# Exploring an antibody interface on a MoaD/ThiS family protein

The target is a MoaD/ThiS family protein from a Planctomycetaceae bacterium, and the binder is an antibody Fv. All structures and binding effects described here come from calculation, not experiment.

Target sequence: MQLKIRYETLLKRAAGVARQSIDVAETQDVRDIVGELASQANNKVRSMLVDAAGNMQPSLLIFVNDCQVNASDSCPLSDGDEITLMSPISGG

Starting design: VH: DVQLQESGPGLVKPSQSLSLTCTVTGYSITDGYLVNWIRQFPGNELEWMGYILYSGLYNYNPSLKSRISITRDTSKNQFFLQLNPVTTEDTATYYCARLDLENLSLLYWGQGTLVTVSA VL: DIKMTQSPSLMSASPGEKVTMTCSASSSVVYLYWYQQKPRSSPKPWIYLASGLASGVPARFSGSGSGTSYSLTISSMEAEDAATYYCQQGLGMRPTFGAGTKLEIK

In silico complex, binder last:
Amino acid sequence: MQLKIRYETLLKRAAGVARQSIDVAETQDVRDIVGELASQANNKVRSMLVDAAGNMQPSLLIFVNDCQVNASDSCPLSDGDEITLMSPISGG
Amino acid sequence: DVQLQESGPGLVKPSQSLSLTCTVTGYSITDGYLVNWIRQFPGNELEWMGYILYSGLYNYNPSLKSRISITRDTSKNQFFLQLNPVTTEDTATYYCARLDLENLSLLYWGQGTLVTVSA
Amino acid sequence: DIKMTQSPSLMSASPGEKVTMTCSASSSVVYLYWYQQKPRSSPKPWIYLASGLASGVPARFSGSGSGTSYSLTISSMEAEDAATYYCQQGLGMRPTFGAGTKLEIK
């Protein structure tokens, strides 16, 4: 499935882009998507998405089609869904 | 500076719909703020109801999800709360409160409006 | 959901006394804020990120803590400090609040 990724605020600045697309397996959820984006990202973006152990940062806000989702819950995704990522406070 | 003002009816009957408007003034209509709806019950307990950004990103308190709608009109710089249906337990002072995501993340509250739900 | 517990619910202090009130969380929190509310007024920003003073807050106020345990301290009570103080966890996108500490002047 193809997903649209949108970066907001400080995360947009760190990524250097506002948007991208990603192709992923149909069974992947929001946590899997964040992990995939972190694996491809520069060090600054990666540190805003995940900690050193690879767990999602507690400050990371995730929206699927504009509705905030709880990253600890399973969130099934469909082809064409838009995932928005926002980090409201950076470490510096 | 930036001001938030809640408005709407002060009295609503049980089983009807509560509708409130939050009008934001003192900044250009372009950015950066999200608006929370927060209510304070007569015993002073605070309850977060939900938020929306002017861009449309939103979240609701799960306890209210079946009854709440938060919307906005960016051309009027206004945000809206609907709660339907209401009971006497929804009697509270309702606030809209802005948050600047890039600056300190403090909530800056409007004046509040008392809504009484009574037969 | 993270439950915030404030203690005491009510306290009194004479002018010049040191005042300390506490806020504890049911699990570790990252972002902790304090608001001051006076009668017939909305809450005002007071302390951000556990220890930073909001604009216009007197230097006699301080905040401290981490993890699950936080406090607000007034080094020398003044009559204008009589108010209810609320702690809040979260970034304001999904906050939860304590029940408040009402501080009265003796």

Binder residues are marked HC (heavy chain) or LC (light chain), and unmarked residues belong to the target. Numbering is sequential along each chain.

The starting design rests on a patch of strands and neighboring loops. In CDR-H2, HC Tyr51, HC Leu53 and HC Leu57 cover the strand residues Phe63, Thr84 and Met86, while HC Tyr58 and HC Asn59 follow the loop from Asp66 to Gln68. HC Leu101 in CDR-H3 also meets Met86, and the light chain reaches Pro58, Ser59, Leu61, Pro88 and Ile89. Each variant is built on and compared with the reference, the best design so far.

## 1. HC Tyr58 and HC Leu101

Swapping HC tyrosine 58 to histidine and HC leucine 101 to isoleucine reduces predicted binding. In the reference, HC Tyr58 packs on Asp66 and Cys67 and pairs its backbone with Asp66 and Gln68. A smaller ring there, or altered branching against Met86, may fit less well, but the variant has no reliable pose to inspect.

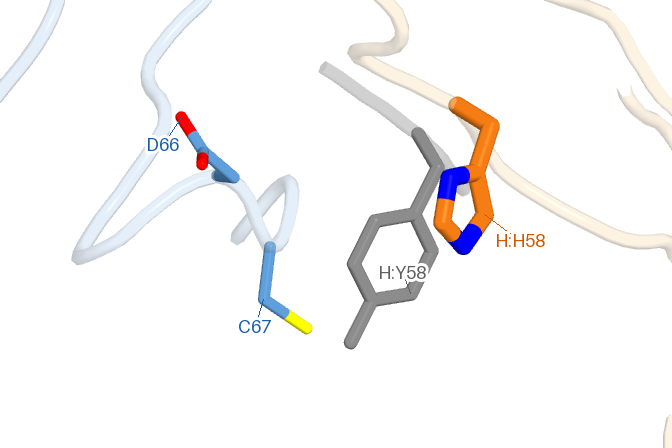
HC tyrosine 58 to histidine beside Asp66 and Cys67, with the old side chain gray, the new one orange and target residues blue. In every panel, a dashed line is a polar contact in that particular model; the text follows the consensus of the predictions, so the two can differ.

## 2. HC Asn59 and HC Glu102

With HC asparagine 59 to glutamine and HC glutamate 102 to methionine, the design is predicted to bind much worse. HC Asn59 hydrogen-bonds to Gln68 and packs against it, whereas HC Glu102 only grazes Leu10. Glutamine keeps the amide but may be too long, although the new pose is too uncertain to tell.

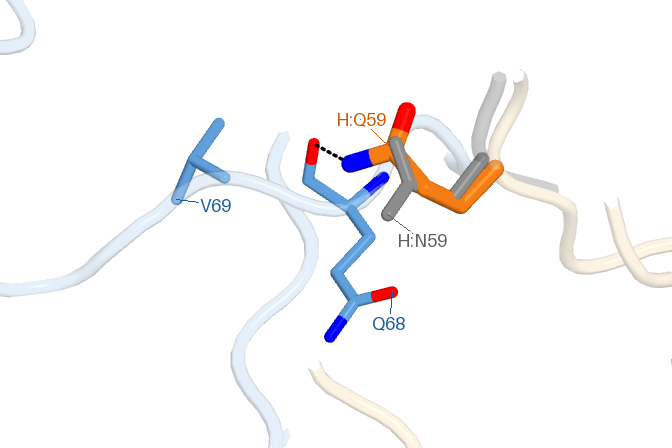
HC asparagine 59 to glutamine, with Gln68 and Val69.

## 3. HC Leu53 and HC Asn59

The pair HC leucine 53 to isoleucine and HC asparagine 59 to methionine is strongly disfavored by the calculation. No dependable pose emerges. Methionine is a poor hydrogen-bond partner for Gln68, and isoleucine reshapes a side chain that rested on Met86, so either could be responsible.

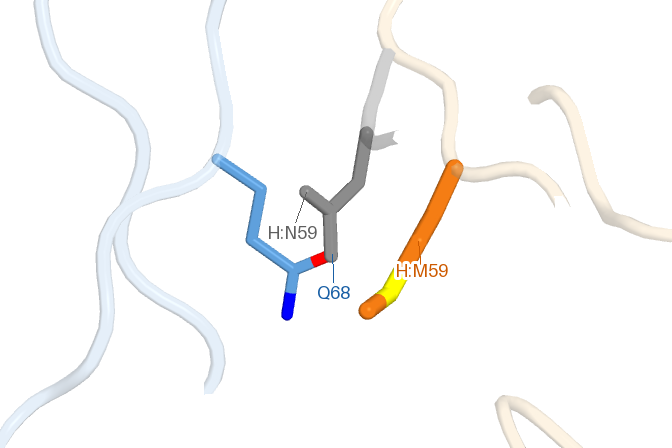
HC asparagine 59 to methionine, with Gln68.

## 4. HC Tyr58 and HC Ser105

Changing HC tyrosine 58 to tryptophan and HC serine 105 to tryptophan lowers predicted binding. Both swaps add bulk, one against Asp66 and Cys67, the other where serine just brushed Pro88. Crowding is plausible, but the variant cannot be placed with confidence.

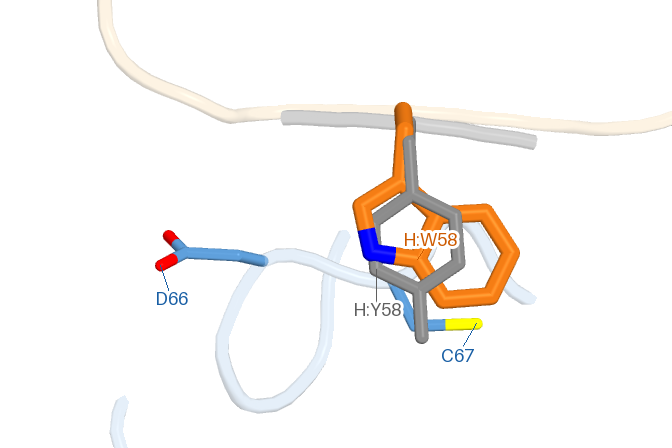
HC tyrosine 58 to tryptophan, with Asp66 and Cys67.

## 5. HC Tyr51 and HC Asn59

Predicted binding falls sharply with HC tyrosine 51 to phenylalanine and HC asparagine 59 to lysine. Both original residues hydrogen-bond to Gln68. Phenylalanine lacks the hydroxyl and lysine is long and charged, so Gln68 may lose its partners, though no trustworthy pose confirms this.

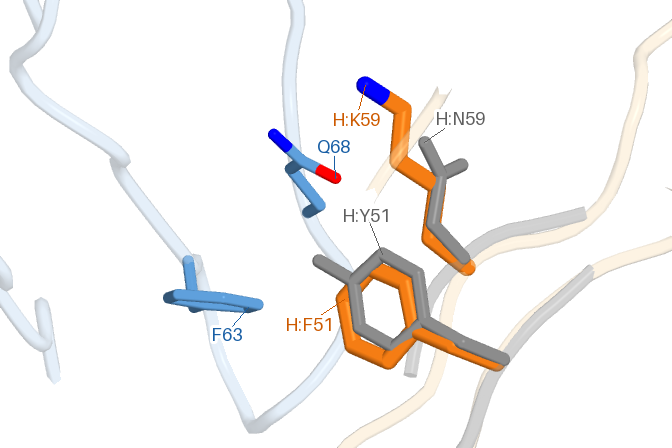
HC tyrosine 51 to phenylalanine and HC asparagine 59 to lysine, laid onto the earlier pose, with Phe63 and Gln68.

## 6. HC Tyr58 and HC Asn59

The calculation strongly disfavors HC tyrosine 58 to phenylalanine combined with HC asparagine 59 to aspartate. The pose is again unresolved. These swaps nearly preserve shape, which points to chemistry: a missing hydroxyl, or a new negative charge near the loop carrying Asp66. The starting design remains the reference.

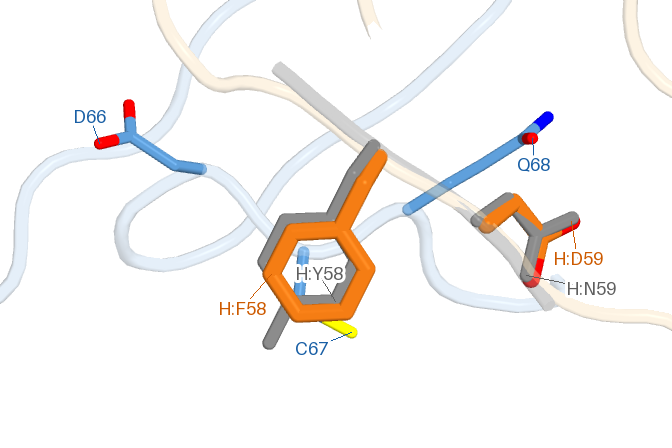
HC tyrosine 58 to phenylalanine and HC asparagine 59 to aspartate, laid onto the earlier pose, with Asp66, Cys67 and Gln68.

## 7. LC Gly92

Swapping LC glycine 92 to glutamine improves predicted binding. Glycine made no steady contact from this CDR-L3 position. Glutamine hydrogen-bonds to the backbone of Pro58 and Leu60 and packs on Leu61, while its own backbone bonds to Gln68. An amide on a long stem appears well suited to reaching the loop's exposed backbone.

The pose shifts, giving up the packing of HC Tyr51 on Gln68 and of LC Leu91 on Pro88. This variant becomes the reference.

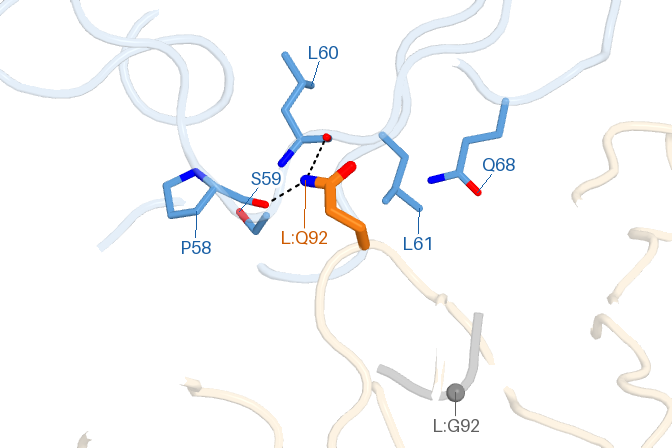
LC glycine 92 to glutamine, with the old binder laid onto the new pose, among Pro58, Ser59, Leu60, Leu61 and Gln68.

## 8. HC Leu104 and LC Leu91

Together, HC leucine 104 to histidine and LC leucine 91 to phenylalanine are favored by the calculation. HC His104 gives up leucine's contact with Pro88, but LC Phe91 packs on Pro58, which leucine hardly reached. Aromatic rings often sit well against proline. LC Gln92 also gains a hydrogen bond to Gln68. Both swaps carry forward, though this variant cannot divide the credit.

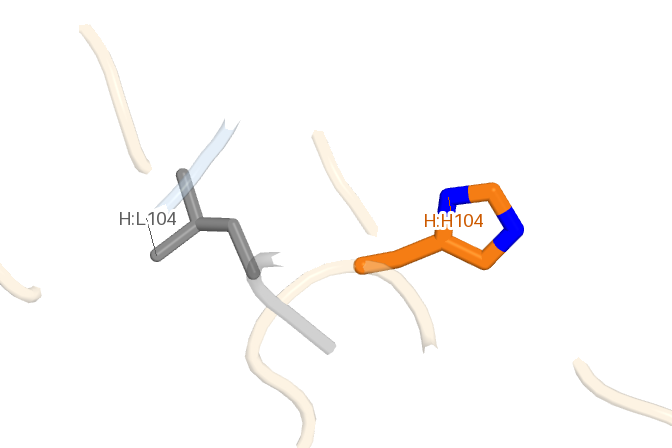
HC leucine 104 to histidine, with the old binder laid onto the new pose and no target residue near enough to draw.

## 9. HC Leu57 and LC Met93

With HC leucine 57 to proline and LC methionine 93 to glutamine, the design is predicted to bind worse. Proline keeps Phe63, Asp66 and Thr84, trading Glu8 for Arg6. LC Gln93 abandons methionine's packing on Leu61 and Met86. The pose moves, and new heavy-chain contacts with Glu8 and Met86 apparently do not make up for LC Phe91 and LC Gln92 losing their hold on the Pro58 loop.

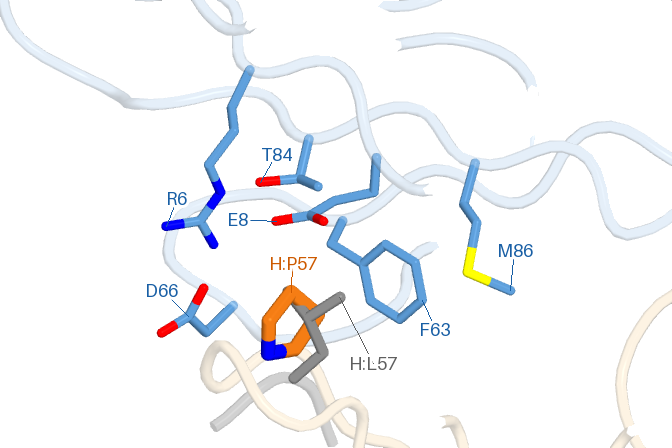
HC leucine 57 to proline, with Arg6, Glu8, Phe63, Asp66, Thr84 and Met86.

## 10. HC Ile29 and HC Asn59

Predicted binding is improved by HC isoleucine 29 to asparagine with HC asparagine 59 to serine. HC position 29, in CDR-H1, makes no steady target contact before or after. HC Ser59 preserves the hydrogen bond and packing with Gln68, so a small, neutral, polar residue seems sufficient there. The contacts do not explain the gain. Both swaps enter the reference.

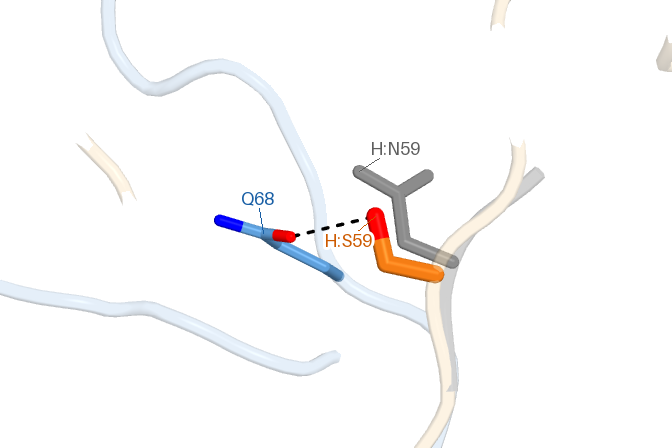
HC asparagine 59 to serine, with Gln68.

## 11. HC Glu102 and LC Phe91

Swapping HC glutamate 102 to aspartate and LC phenylalanine 91 to leucine reduces predicted binding. Neither acidic residue touches the target steadily, and leucine loses the ring's packing on Pro58. In the shifted pose, HC Leu101 and LC Gln92 pick up Ile89, but LC Gln92 no longer bonds to the Leu60 backbone.

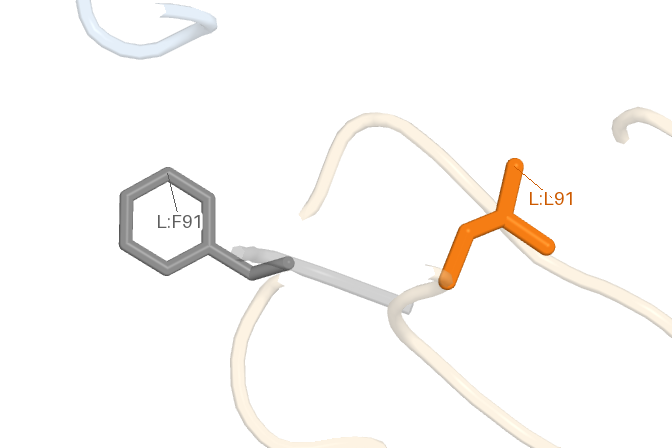
LC phenylalanine 91 to leucine, with the old binder laid onto the new pose and no target residue close enough to draw.

## 12. HC Glu102 and LC Met93

The combination of HC glutamate 102 to aspartate and LC methionine 93 to glutamine is predicted to bind far worse. The pose shifts and HC Asp102 forms a salt bridge with Arg13. However, the methionine packing on Leu61 and Met86 disappears, LC Gln92 loses contacts with Leu60, Leu61 and Gln68, and HC Asp31 approaches the like-charged Glu8. A new salt bridge need not mean a better interface.

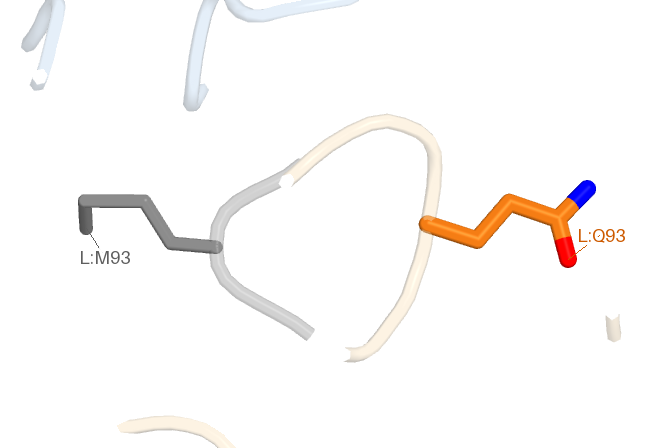
LC methionine 93 to glutamine, with the old binder laid onto the new pose and no target residue within drawing range.

## 13. LC Phe91

On its own, LC phenylalanine 91 to leucine is disfavored by the calculation. The packing on Pro58 goes, along with the bond from LC Gln92 to the Leu60 backbone. This isolates the ring's contribution and suggests that it both covers Pro58 and steadies its neighbor.

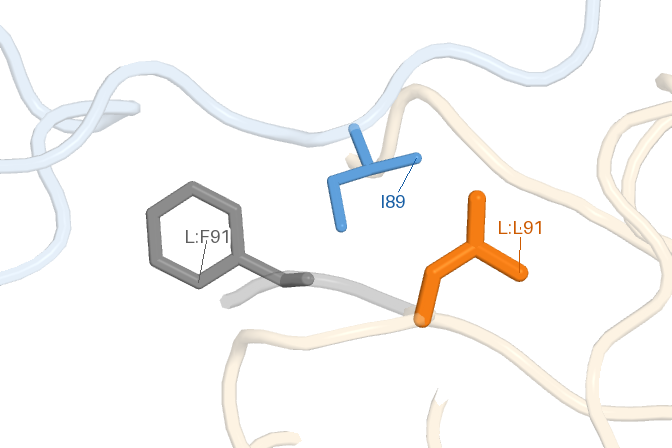
LC phenylalanine 91 to leucine, with the old binder laid onto the new pose, near Ile89.

## 14. LC Met93

The single swap LC methionine 93 to glutamine greatly reduces predicted binding. Glutamine leaves Leu61 and Met86 and merely skims Asn70. LC Gln92 again loses contacts with Leu60, Leu61 and Gln68, and HC Asp31 nears Glu8. The two side chains are similar in length, so this greasy patch probably needs methionine's nonpolar character.

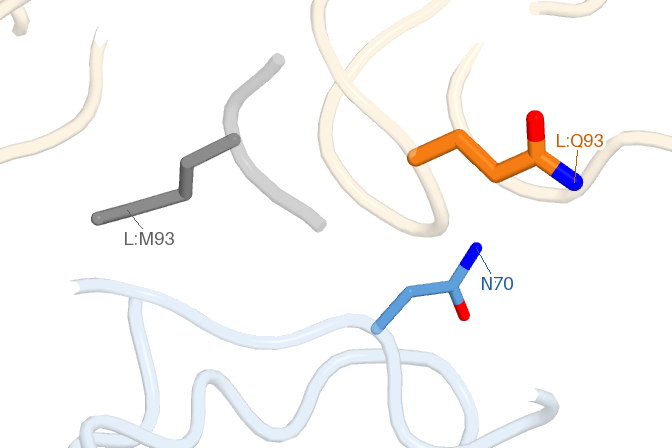
LC methionine 93 to glutamine, with the old binder laid onto the new pose, near Asn70.

## 15. LC Phe91 and LC Met93

Joining LC phenylalanine 91 to leucine with LC methionine 93 to glutamine gives much weaker predicted binding. In a shifted pose, LC Leu91 moves from Pro58 to Pro88 and Ile89. LC Gln93 packs on Leu61 and bonds to the backbone of Pro58 and Leu60, while LC Gln92 loses Leu60. These polar contacts seem no substitute for methionine's packing, which also reached Met86.

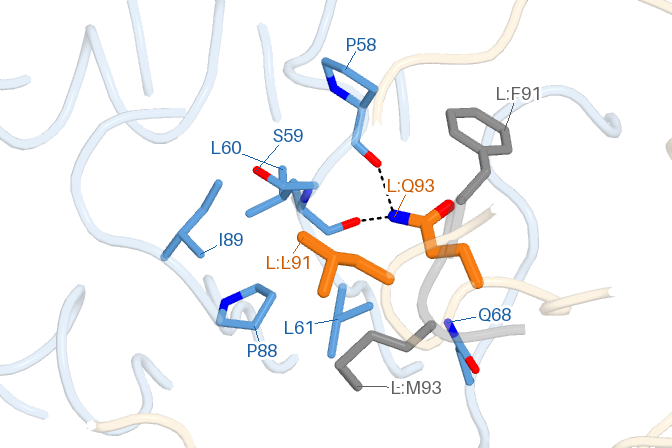
LC methionine 93 to glutamine and LC phenylalanine 91 to leucine, with the old binder laid onto the new pose, among Pro58 to Leu61, Gln68, Pro88 and Ile89.

## 16. HC Tyr58 and HC Ser105

Predicted binding drops steeply with HC tyrosine 58 to threonine and HC serine 105 to tryptophan. Tryptophan adds packing on Leu61 and Pro88, but threonine only grazes Phe63 and Asp66, and the backbone pairing with Asp66 and Gln68 is lost. As the pose shifts, HC Ser59 stops packing on Gln68 and LC Gln92 releases Leu60. Either swap could drive the movement.

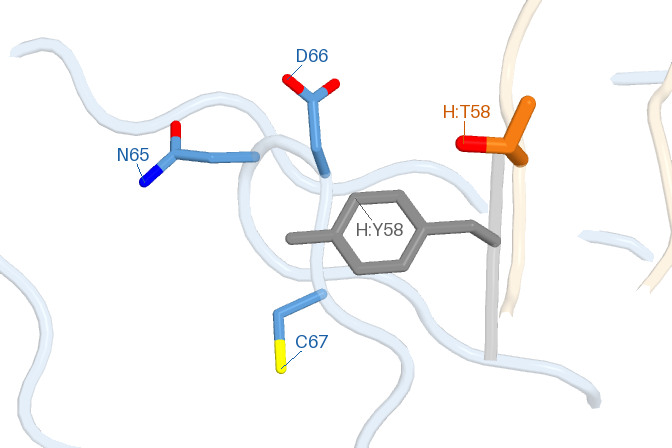
HC tyrosine 58 to threonine, with Asn65, Asp66 and Cys67.

## 17. HC Ser55 and HC Tyr58

The pair HC serine 55 to asparagine and HC tyrosine 58 to leucine is strongly disfavored by the calculation. HC position 55 stays marginal near Glu8. Leucine makes only glancing contacts and loses the backbone pairing, while the shifted pose takes HC Tyr51 off Phe63 and breaks the bond from LC Gln92 to Leu60. Backbone hydrogen bonds may depend on the side chain that holds them in position.

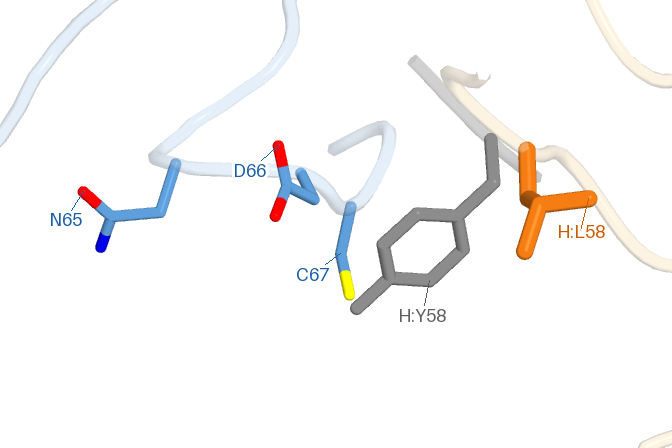
HC tyrosine 58 to leucine, with Asn65, Asp66 and Cys67.

## 18. HC Leu57 and LC Tyr33

With HC leucine 57 to tyrosine and LC tyrosine 33 to histidine, the design is predicted to bind much worse. HC Tyr57 keeps Phe63, Asp66 and Thr84, leaves Glu8, and adds Met86 and a hydrogen bond to Arg6. LC position 33 makes no steady target contact either way. HC Asp31 approaches Glu8, which may cause repulsion, but the contacts do not fully explain so large a loss.

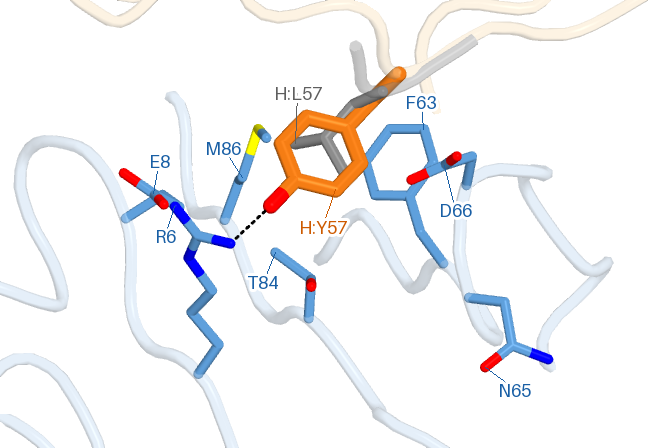
HC leucine 57 to tyrosine, with Arg6, Glu8, Phe63, Asn65, Asp66, Thr84 and Met86.

## What this target wants

The best design is variant 10, which carries HC Asn29, HC Ser59, HC His104, LC Phe91 and LC Gln92. It is predicted to bind far better than the start, with a confidently modelled interface.

Final design: VH: DVQLQESGPGLVKPSQSLSLTCTVTGYSNTDGYLVNWIRQFPGNELEWMGYILYSGLYSYNPSLKSRISITRDTSKNQFFLQLNPVTTEDTATYYCARLDLENHSLLYWGQGTLVTVSA VL: DIKMTQSPSLMSASPGEKVTMTCSASSSVVYLYWYQQKPRSSPKPWIYLASGLASGVPARFSGSGSGTSYSLTISSMEAEDAATYYCQQGFQMRPTFGAGTKLEIK

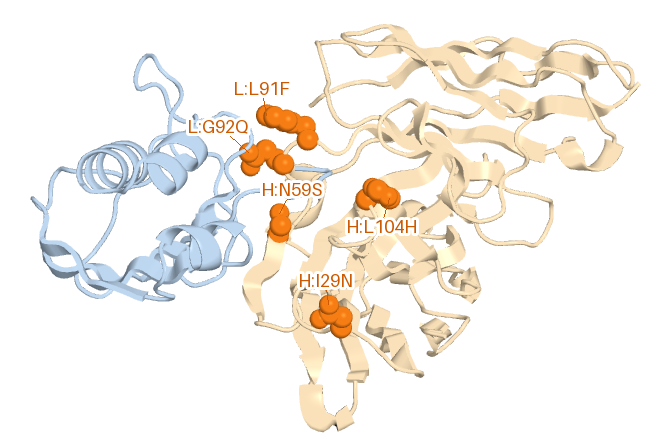
The final complex, with the target pale blue, the binder pale orange and side chains that differ from the start as orange spheres.

The predictions favor three adjacent CDR-L3 residues, each supported by a single swap: an aromatic ring at LC 91 against Pro58, glutamine at LC 92 bonding to the Pro58 and Leu60 backbone and to Gln68, and nonpolar methionine at LC 93 over Leu61 and Met86. LC Arg94 adds packing on Gln68.

In CDR-H2, the evidence comes from paired swaps and is less certain. The predictions favor keeping HC Tyr58 along Asp66 and Cys67, leucines at HC 53 and HC 57 over the strands, and HC Tyr51 with a small, neutral, polar residue at HC 59 as partners for Gln68.

They argue against long or charged residues at HC 59, replacing HC Tyr58, a polar swap at LC 93, and poses that bring HC Asp31 near Glu8. New peripheral contacts are a poor trade when they loosen the hold on the loops around Pro58 and Gln68.